A phenylalanine, set beside leucines on a helix, marks the binding site considered here on Endonuclease I from Hyphomicrobiales. Around it lie a loop bearing a proline and a glutamate, and another helix carrying a lysine and a tyrosine. A helical minibinder of 79 residues was modelled against this surface. All structures and binding effects are computed estimates that only experiment could confirm.

Target sequence: MGVSKGNWRQARKASWNRTDKSSEAVGLRQGFRSGLEEINARHLEAHGVEVRFETIKVPYVVPETRRTYTPDFPLPNGIIVETKGKLEPKDRAKHLFIKLQHPDLDIRFVFQRPHDKIVKGSKTTYAMWAEKYGFKWATRVIPVDWLKETGPARKPEEVLNG

Starting binder: DHFRRIFRAVMRAMREAMEYLRRFRRHHHHHHHHHDDERVREIIRYIRRISRVLARDDDDEDDYRELRSLLRRLRRVLQ

In the starting model, the binder's first helix laid Phe7, Met11, Met14 and Met18 along the target, from Lys132 and Tyr133 past Leu100 to Phe97 and Pro63. Its second helix ran back alongside, with Ile44 at the target's Pro63 and Ala55 at its Arg92, and led into an acidic loop. Each round made replacements in the template, the best design up to that point, and was judged against it.

In the Asp59Ser variant, the binder's hold on the target was predicted to be much weaker. Asp59, in the acidic loop, had formed a salt bridge with the target's Lys132 and a hydrogen bond to Thr124. Serine offered only a hydrogen bond to the lysine. The binder also shifted, with Met11 leaving the target's Leu96 and Leu100, and Met18 leaving Pro63. The loop's charge may have helped position the whole binder. The starting design remained the template.

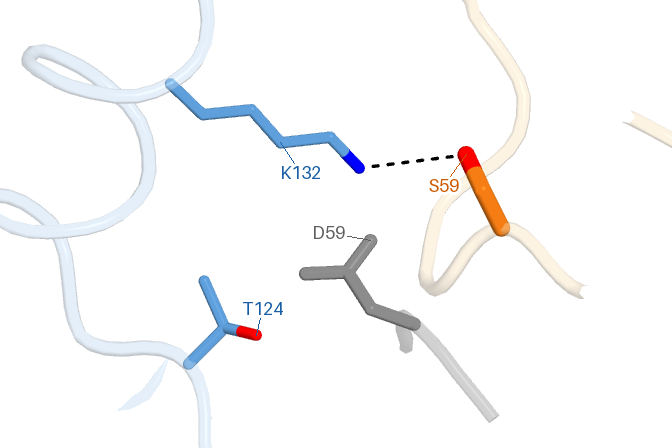
Asp59Ser near the target's Thr124 and Lys132, with the old side chain gray, the new one orange and target residues blue. Dashes in these pictures mark polar contacts in a single prediction; the text counts only contacts that most of the models share.

When the binder took on Val40Arg, its predicted engagement with the target was greatly enhanced. Val40, on the second helix, had made no lasting contact, whereas the long, positively charged arginine reached the target's Glu64 and formed a salt bridge. This pairing at the edge of the site probably explained the gain, which came even though the binder's Asp59 lost its hydrogen bond to Thr124. The variant became the template.

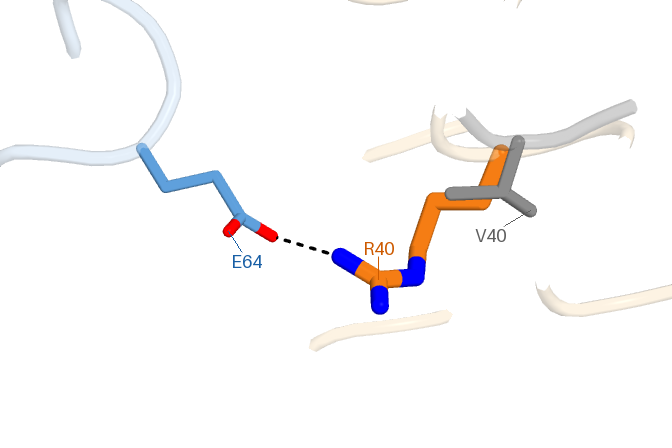
Val40Arg and the target's Glu64.

Following Met11Gln + Asp57Ser, the complex showed severely impaired binding in the model. Met11 had rested against the target's Leu96, Leu100 and Tyr133, but the more polar glutamine only grazed Leu100. In the binder's loop, Asp57 had lain against the target's Ile118 and paired with Lys132, while serine lost the salt bridge and scarcely met the isoleucine. Either the hydrophobic or the ionic loss could have been responsible, and both replacements were dropped.

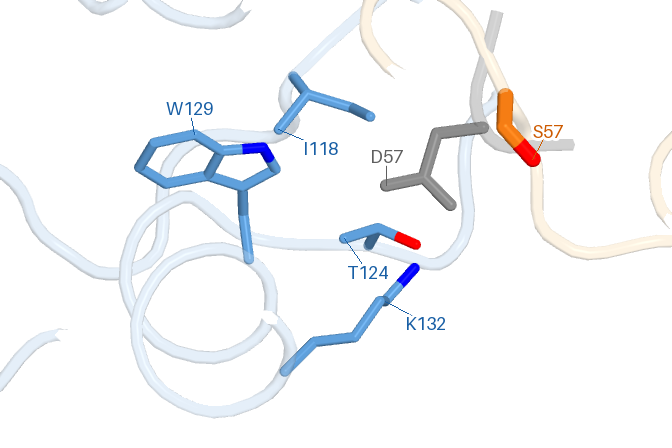
Asp57Ser beside the target's Ile118, Thr124, Trp129 and Lys132.

The Met14Phe + Leu54Glu variant had a far weaker predicted hold. The binder's Met14 and Leu54 had touched the target's Leu100 and Leu96, respectively, but the variant could not be placed reliably, so its contacts were unknown. A rigid ring may have crowded the interface, or a carboxylate may have been costly to bury beside a leucine. The template was unchanged.

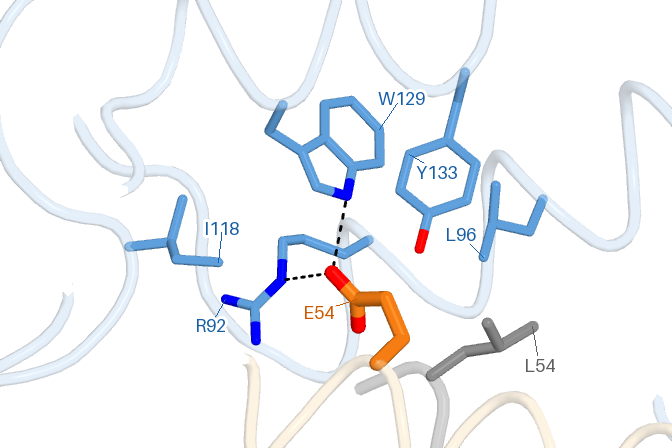
Leu54Glu among the target's Arg92, Leu96, Ile118, Trp129 and Tyr133.

With Ile47Met + Ala55Asn, engagement was expected to be impaired. On the second helix, Ile47 had spanned the target's Pro63 and Phe97, and methionine kept only the proline. Asn55 preserved alanine's backbone hydrogen bond to the target's Arg92, added further hydrogen bonds to that residue and to the backbone of Pro89, and leaned against the proline. Such bonds must compete with water and may not have offset the lost aromatic contact. The pair was set aside.

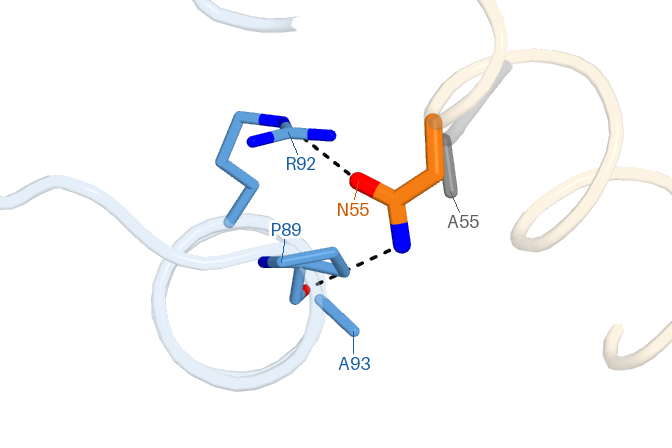
Ala55Asn next to the target's Pro89, Arg92 and Ala93.

After Met18Val + Ile44Val, computed binding fell sharply. In the template, the long side chain of Met18 reached the target's Val61, Pro63, Phe97, Leu100 and Gln101, of which valine reached only Gln101. Shortening Ile44 kept its contact with the target's Glu64 but gave up Pro63. Both helices thus lost coverage of the proline, which suggested that side-chain length mattered here as well as hydrophobicity. Neither valine was kept.

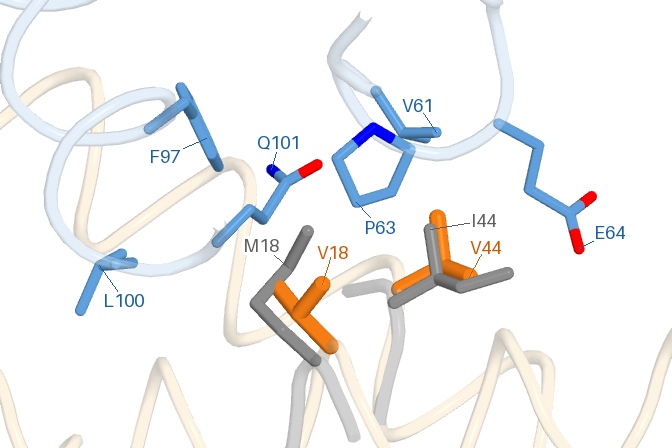
Met18Val + Ile44Val with the target's Val61, Pro63, Glu64, Phe97, Leu100 and Gln101.

In the Met14His variant, the modelled hold was much weaker. The methionine had lain against the target's Leu100, and with histidine no dependable arrangement of the complex emerged. A stiff, polar ring plausibly suited this hydrophobic spot less well than a flexible chain, although there were no trustworthy contacts to confirm it. Met14 stayed.

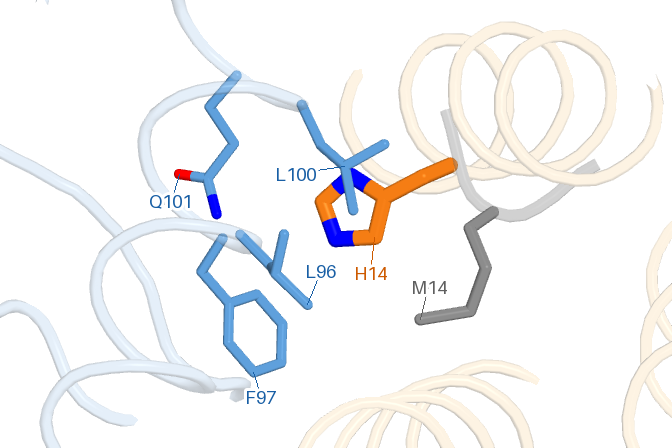
Met14His near the target's Leu96, Phe97, Leu100 and Gln101.

Once the binder carried Arg40Ile, its predicted engagement was greatly impaired. The salt bridge to the target's Glu64 disappeared, and isoleucine, like the original valine, found no stable partner. This supported the inference that position 40 contributed through charge and reach, which neither branched hydrocarbon could supply. The template retained its arginine.

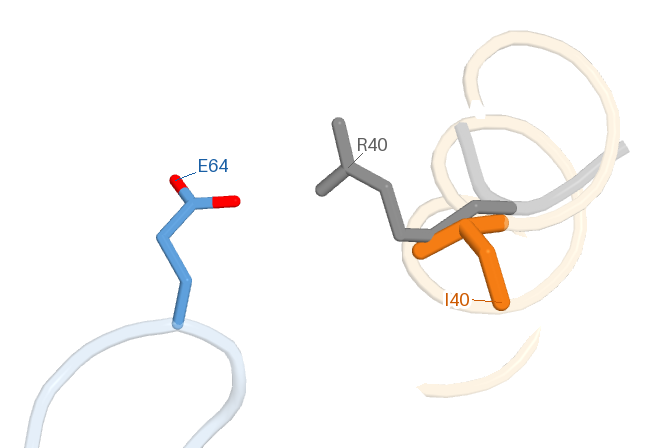
Arg40Ile and the target's Glu64.

Following Phe7Leu + Ile47Val, the complex showed essentially unchanged binding in the calculation. Leu7 met the target's Lys132 and Tyr133 as phenylalanine had, and the binder's Phe3 also came against the lysine. Val47 let go of the target's Pro63 but held Phe97. Both smaller side chains appeared tolerable, at least in combination, but offered no advantage and were not adopted.

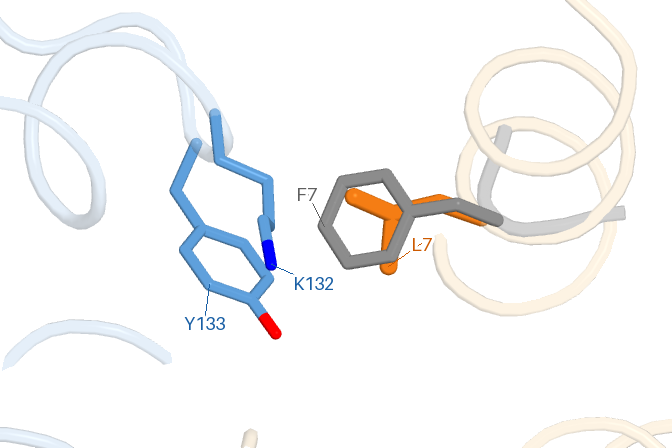
Phe7Leu against the target's Lys132 and Tyr133.

For the Ser51Val variant, the hold was predicted to be far weaker. Ser51, on the second helix, had sat against the target's Phe97, and valine added a contact with Ala93. Across the interface, however, the binder's Met11 lost Leu96 and Tyr133, and its Phe7 gave way to Phe3 at Lys132. The branched side chain may have acted as a wedge in a space suited to a small residue. Serine was retained.

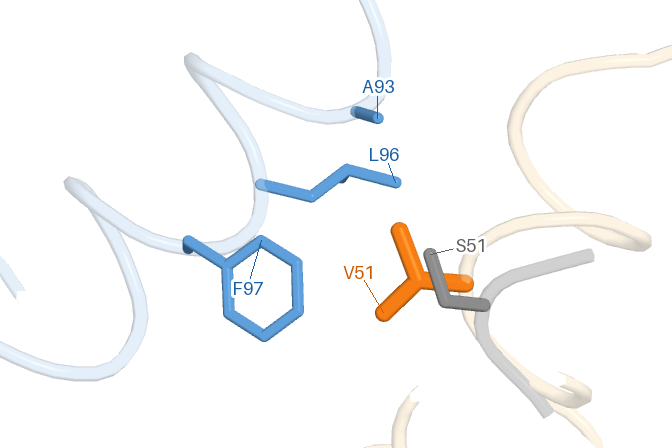
Ser51Val facing the target's Ala93, Leu96 and Phe97.

When Ile44Tyr + Asp57Glu was introduced, the expected engagement was severely impaired. Ile44 had fitted against the target's Pro63 and Glu64, and Asp57 against Ile118 and Lys132, but the variant's position on the target was too uncertain to interpret. Both replacements enlarged a side chain, and glutamate preserved the charge, so poor fit was a possible cause at either site. The template stood.

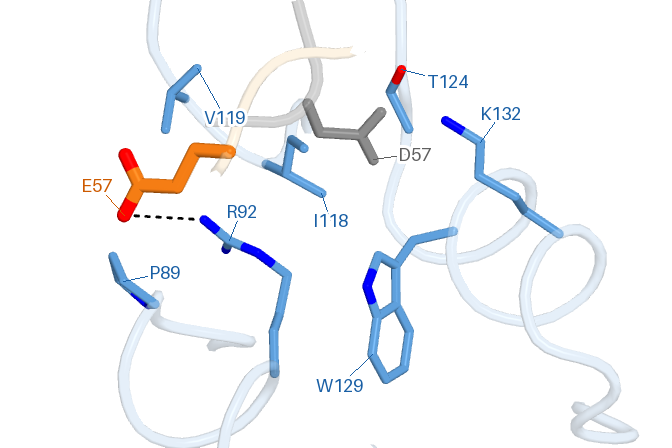
Asp57Glu amid the target's Pro89, Arg92, Ile118, Val119, Thr124, Trp129 and Lys132.

Following Met18Ile + Arg25Ile, the modelled complex showed impaired binding. Ile18 kept the target's Phe97, Leu100 and Gln101 but fell short of Val61 and Pro63. Farther along the first helix, Ile25 removed a positive charge that had been close to the target's Arg66 and made no persistent contact itself. Any relief of repulsion seemed to be outweighed, perhaps by the shorter reach at position 18. Neither replacement went forward.

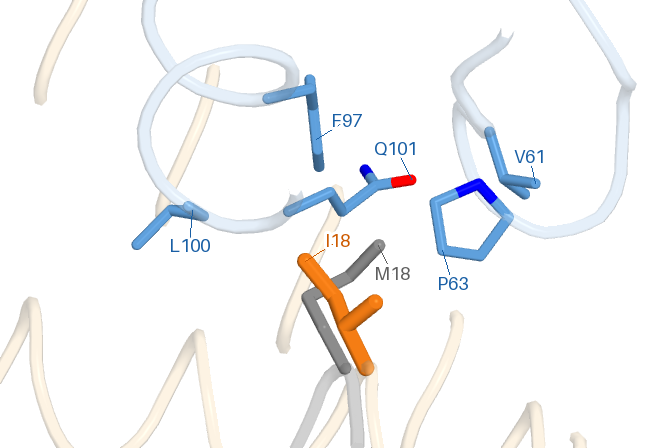
Met18Ile with the target's Val61, Pro63, Phe97, Leu100 and Gln101.

In the Ile47Leu variant, the computed hold was weaker. Leucine differs from isoleucine only in where it branches, yet it lost the target's Phe97 and merely brushed Pro63. Methionine had also lost Phe97 in a poorer variant, whereas valine had kept it in a neutral one. Branching next to the backbone therefore seemed to place this side chain against the aromatic ring, and Ile47 remained.

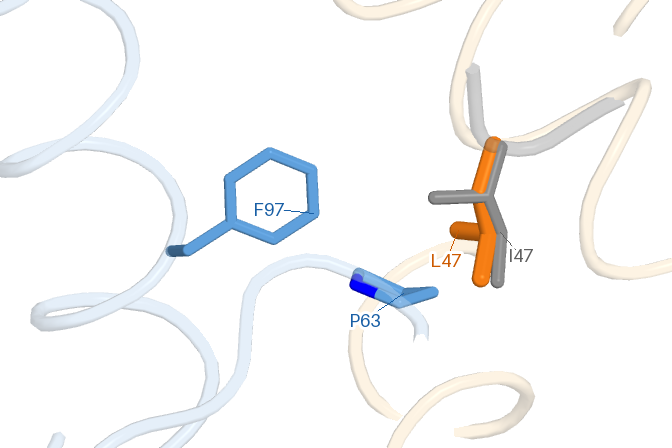
Ile47Leu beside the target's Pro63 and Phe97.

With Phe7Met, engagement was predicted to be impaired. The phenylalanine had covered both Lys132 and Tyr133 of the target, while methionine touched only the tyrosine. The binder's Phe3 met the lysine and its Asp59 regained the hydrogen bond to Thr124, but these apparently did not compensate. The replacement was discarded.

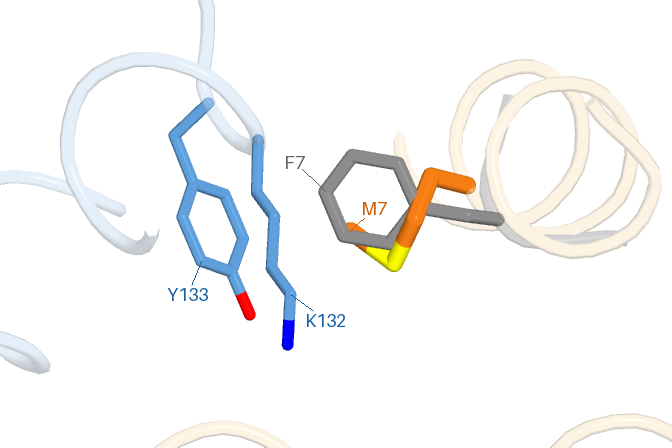
Phe7Met near the target's Lys132 and Tyr133.

After Phe7Arg, computed binding was about the same. Arginine brought a like charge close to the target's Lys132, yet lay against both that residue and Tyr133, and the binder's Met14 picked up Phe97. Taken with leucine and methionine, this suggested that covering the lysine and tyrosine together mattered more at position 7 than aromatic character. The template kept Phe7.

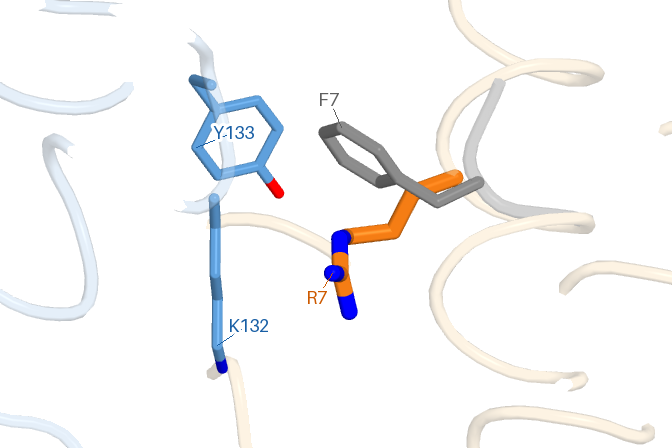
Phe7Arg alongside the target's Lys132 and Tyr133.

In the Leu54Met + Ala55Val variant, the binder's hold was predicted to be stronger. At the end of the second helix, Met54 maintained leucine's contact with the target's Leu96 and extended to Tyr133. Val55 kept the backbone hydrogen bond to the target's Arg92 and nestled against Pro89, Arg92 and Ala93. Broader nonpolar contact was the likely reason, though the share of each replacement could not be separated. This variant became the template.

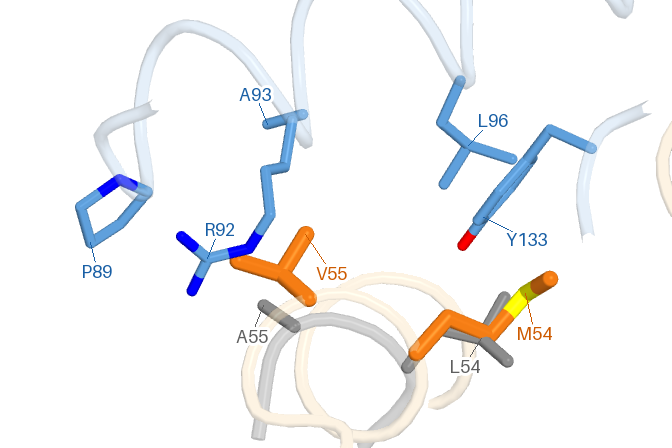
Leu54Met + Ala55Val against the target's Pro89, Arg92, Ala93, Leu96 and Tyr133.

When this template took on Met14His, its predicted engagement was greatly impaired. Here the complex could be modelled, and histidine added the target's Phe97 and Gln101 to methionine's contact with Leu100, forming a hydrogen bond to the glutamine. Meanwhile the binder's Met11 lost Leu96 and Tyr133, and Phe7 lost Lys132, although Phe3 and the backbone of Met54 gained contacts with Tyr133. The ring seemed to win local contacts at the expense of the first helix's seating, and it was not kept.

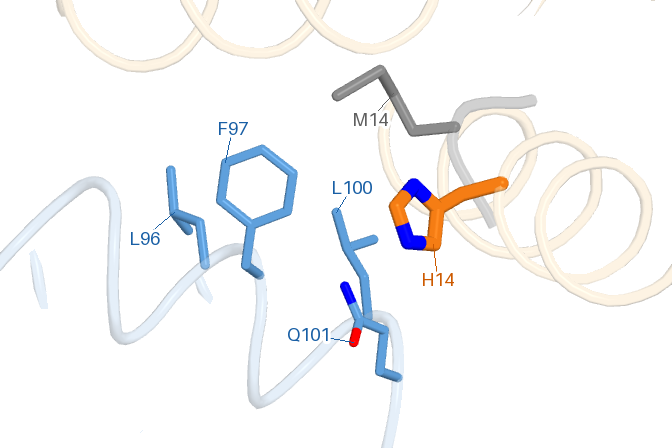
Met14His among the target's Leu96, Phe97, Leu100 and Gln101.

Following Met14His + Ile44Ser, the complex showed far poorer predicted binding. The template's Met14 had touched the target's Leu100, and its Ile44 had touched Pro63 and Glu64, but no reliable binding geometry was found for the variant. Histidine alone had already been costly, so the effect of the small, polar serine could not be judged. The template was retained.

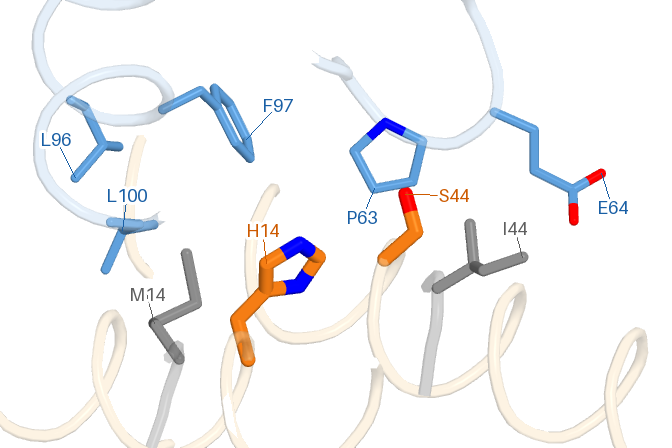
Met14His + Ile44Ser laid onto the earlier design's pose, with the target's Pro63, Glu64, Leu96, Phe97 and Leu100.

The best design overall carried Val40Arg + Leu54Met + Ala55Val. Its interface was modelled with confidence, and it was predicted to bind far better than the starting design.

Final binder: DHFRRIFRAVMRAMREAMEYLRRFRRHHHHHHHHHDDERRREIIRYIRRISRVMVRDDDDEDDYRELRSLLRRLRRVLQ

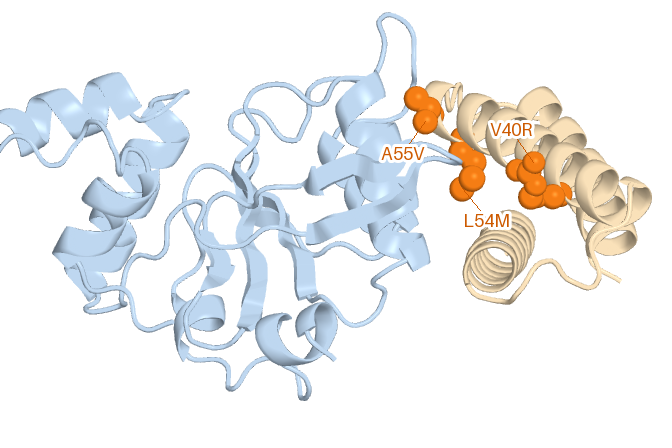
The whole final complex, with the target pale blue, the binder pale orange and the side chains that differ from the start as orange spheres.

The predictions favored a binder that covered the target's Pro63, Leu96, Phe97, Leu100 and Tyr133 with closely fitted, mostly nonpolar side chains. On the binder's first helix, that meant flexible methionines at 11, 14 and 18, and a residue at 7 able to span the target's Lys132 and Tyr133. On the second, it meant isoleucine at 44, an early-branching side chain at 47, a small serine at 51, and methionine and valine together at 54 and 55. Complementary charges were favored at the edges, with the binder's Arg40 paired to the target's Glu64 and the aspartates at 57 and 59 retained in the loop facing Lys132.

The predictions disfavored histidine at binder position 14, valine at 51, leucine at 47, and loss of charge at 40 or 59. Shorter side chains at 18, polar ones at 11 or 54, phenylalanine at 14 and changes at 44 or 57 also fared poorly, though only paired replacements tested them. New contacts tended to pay when they extended the existing interface and left the binder's Met11 seated on the target's leucines and tyrosine.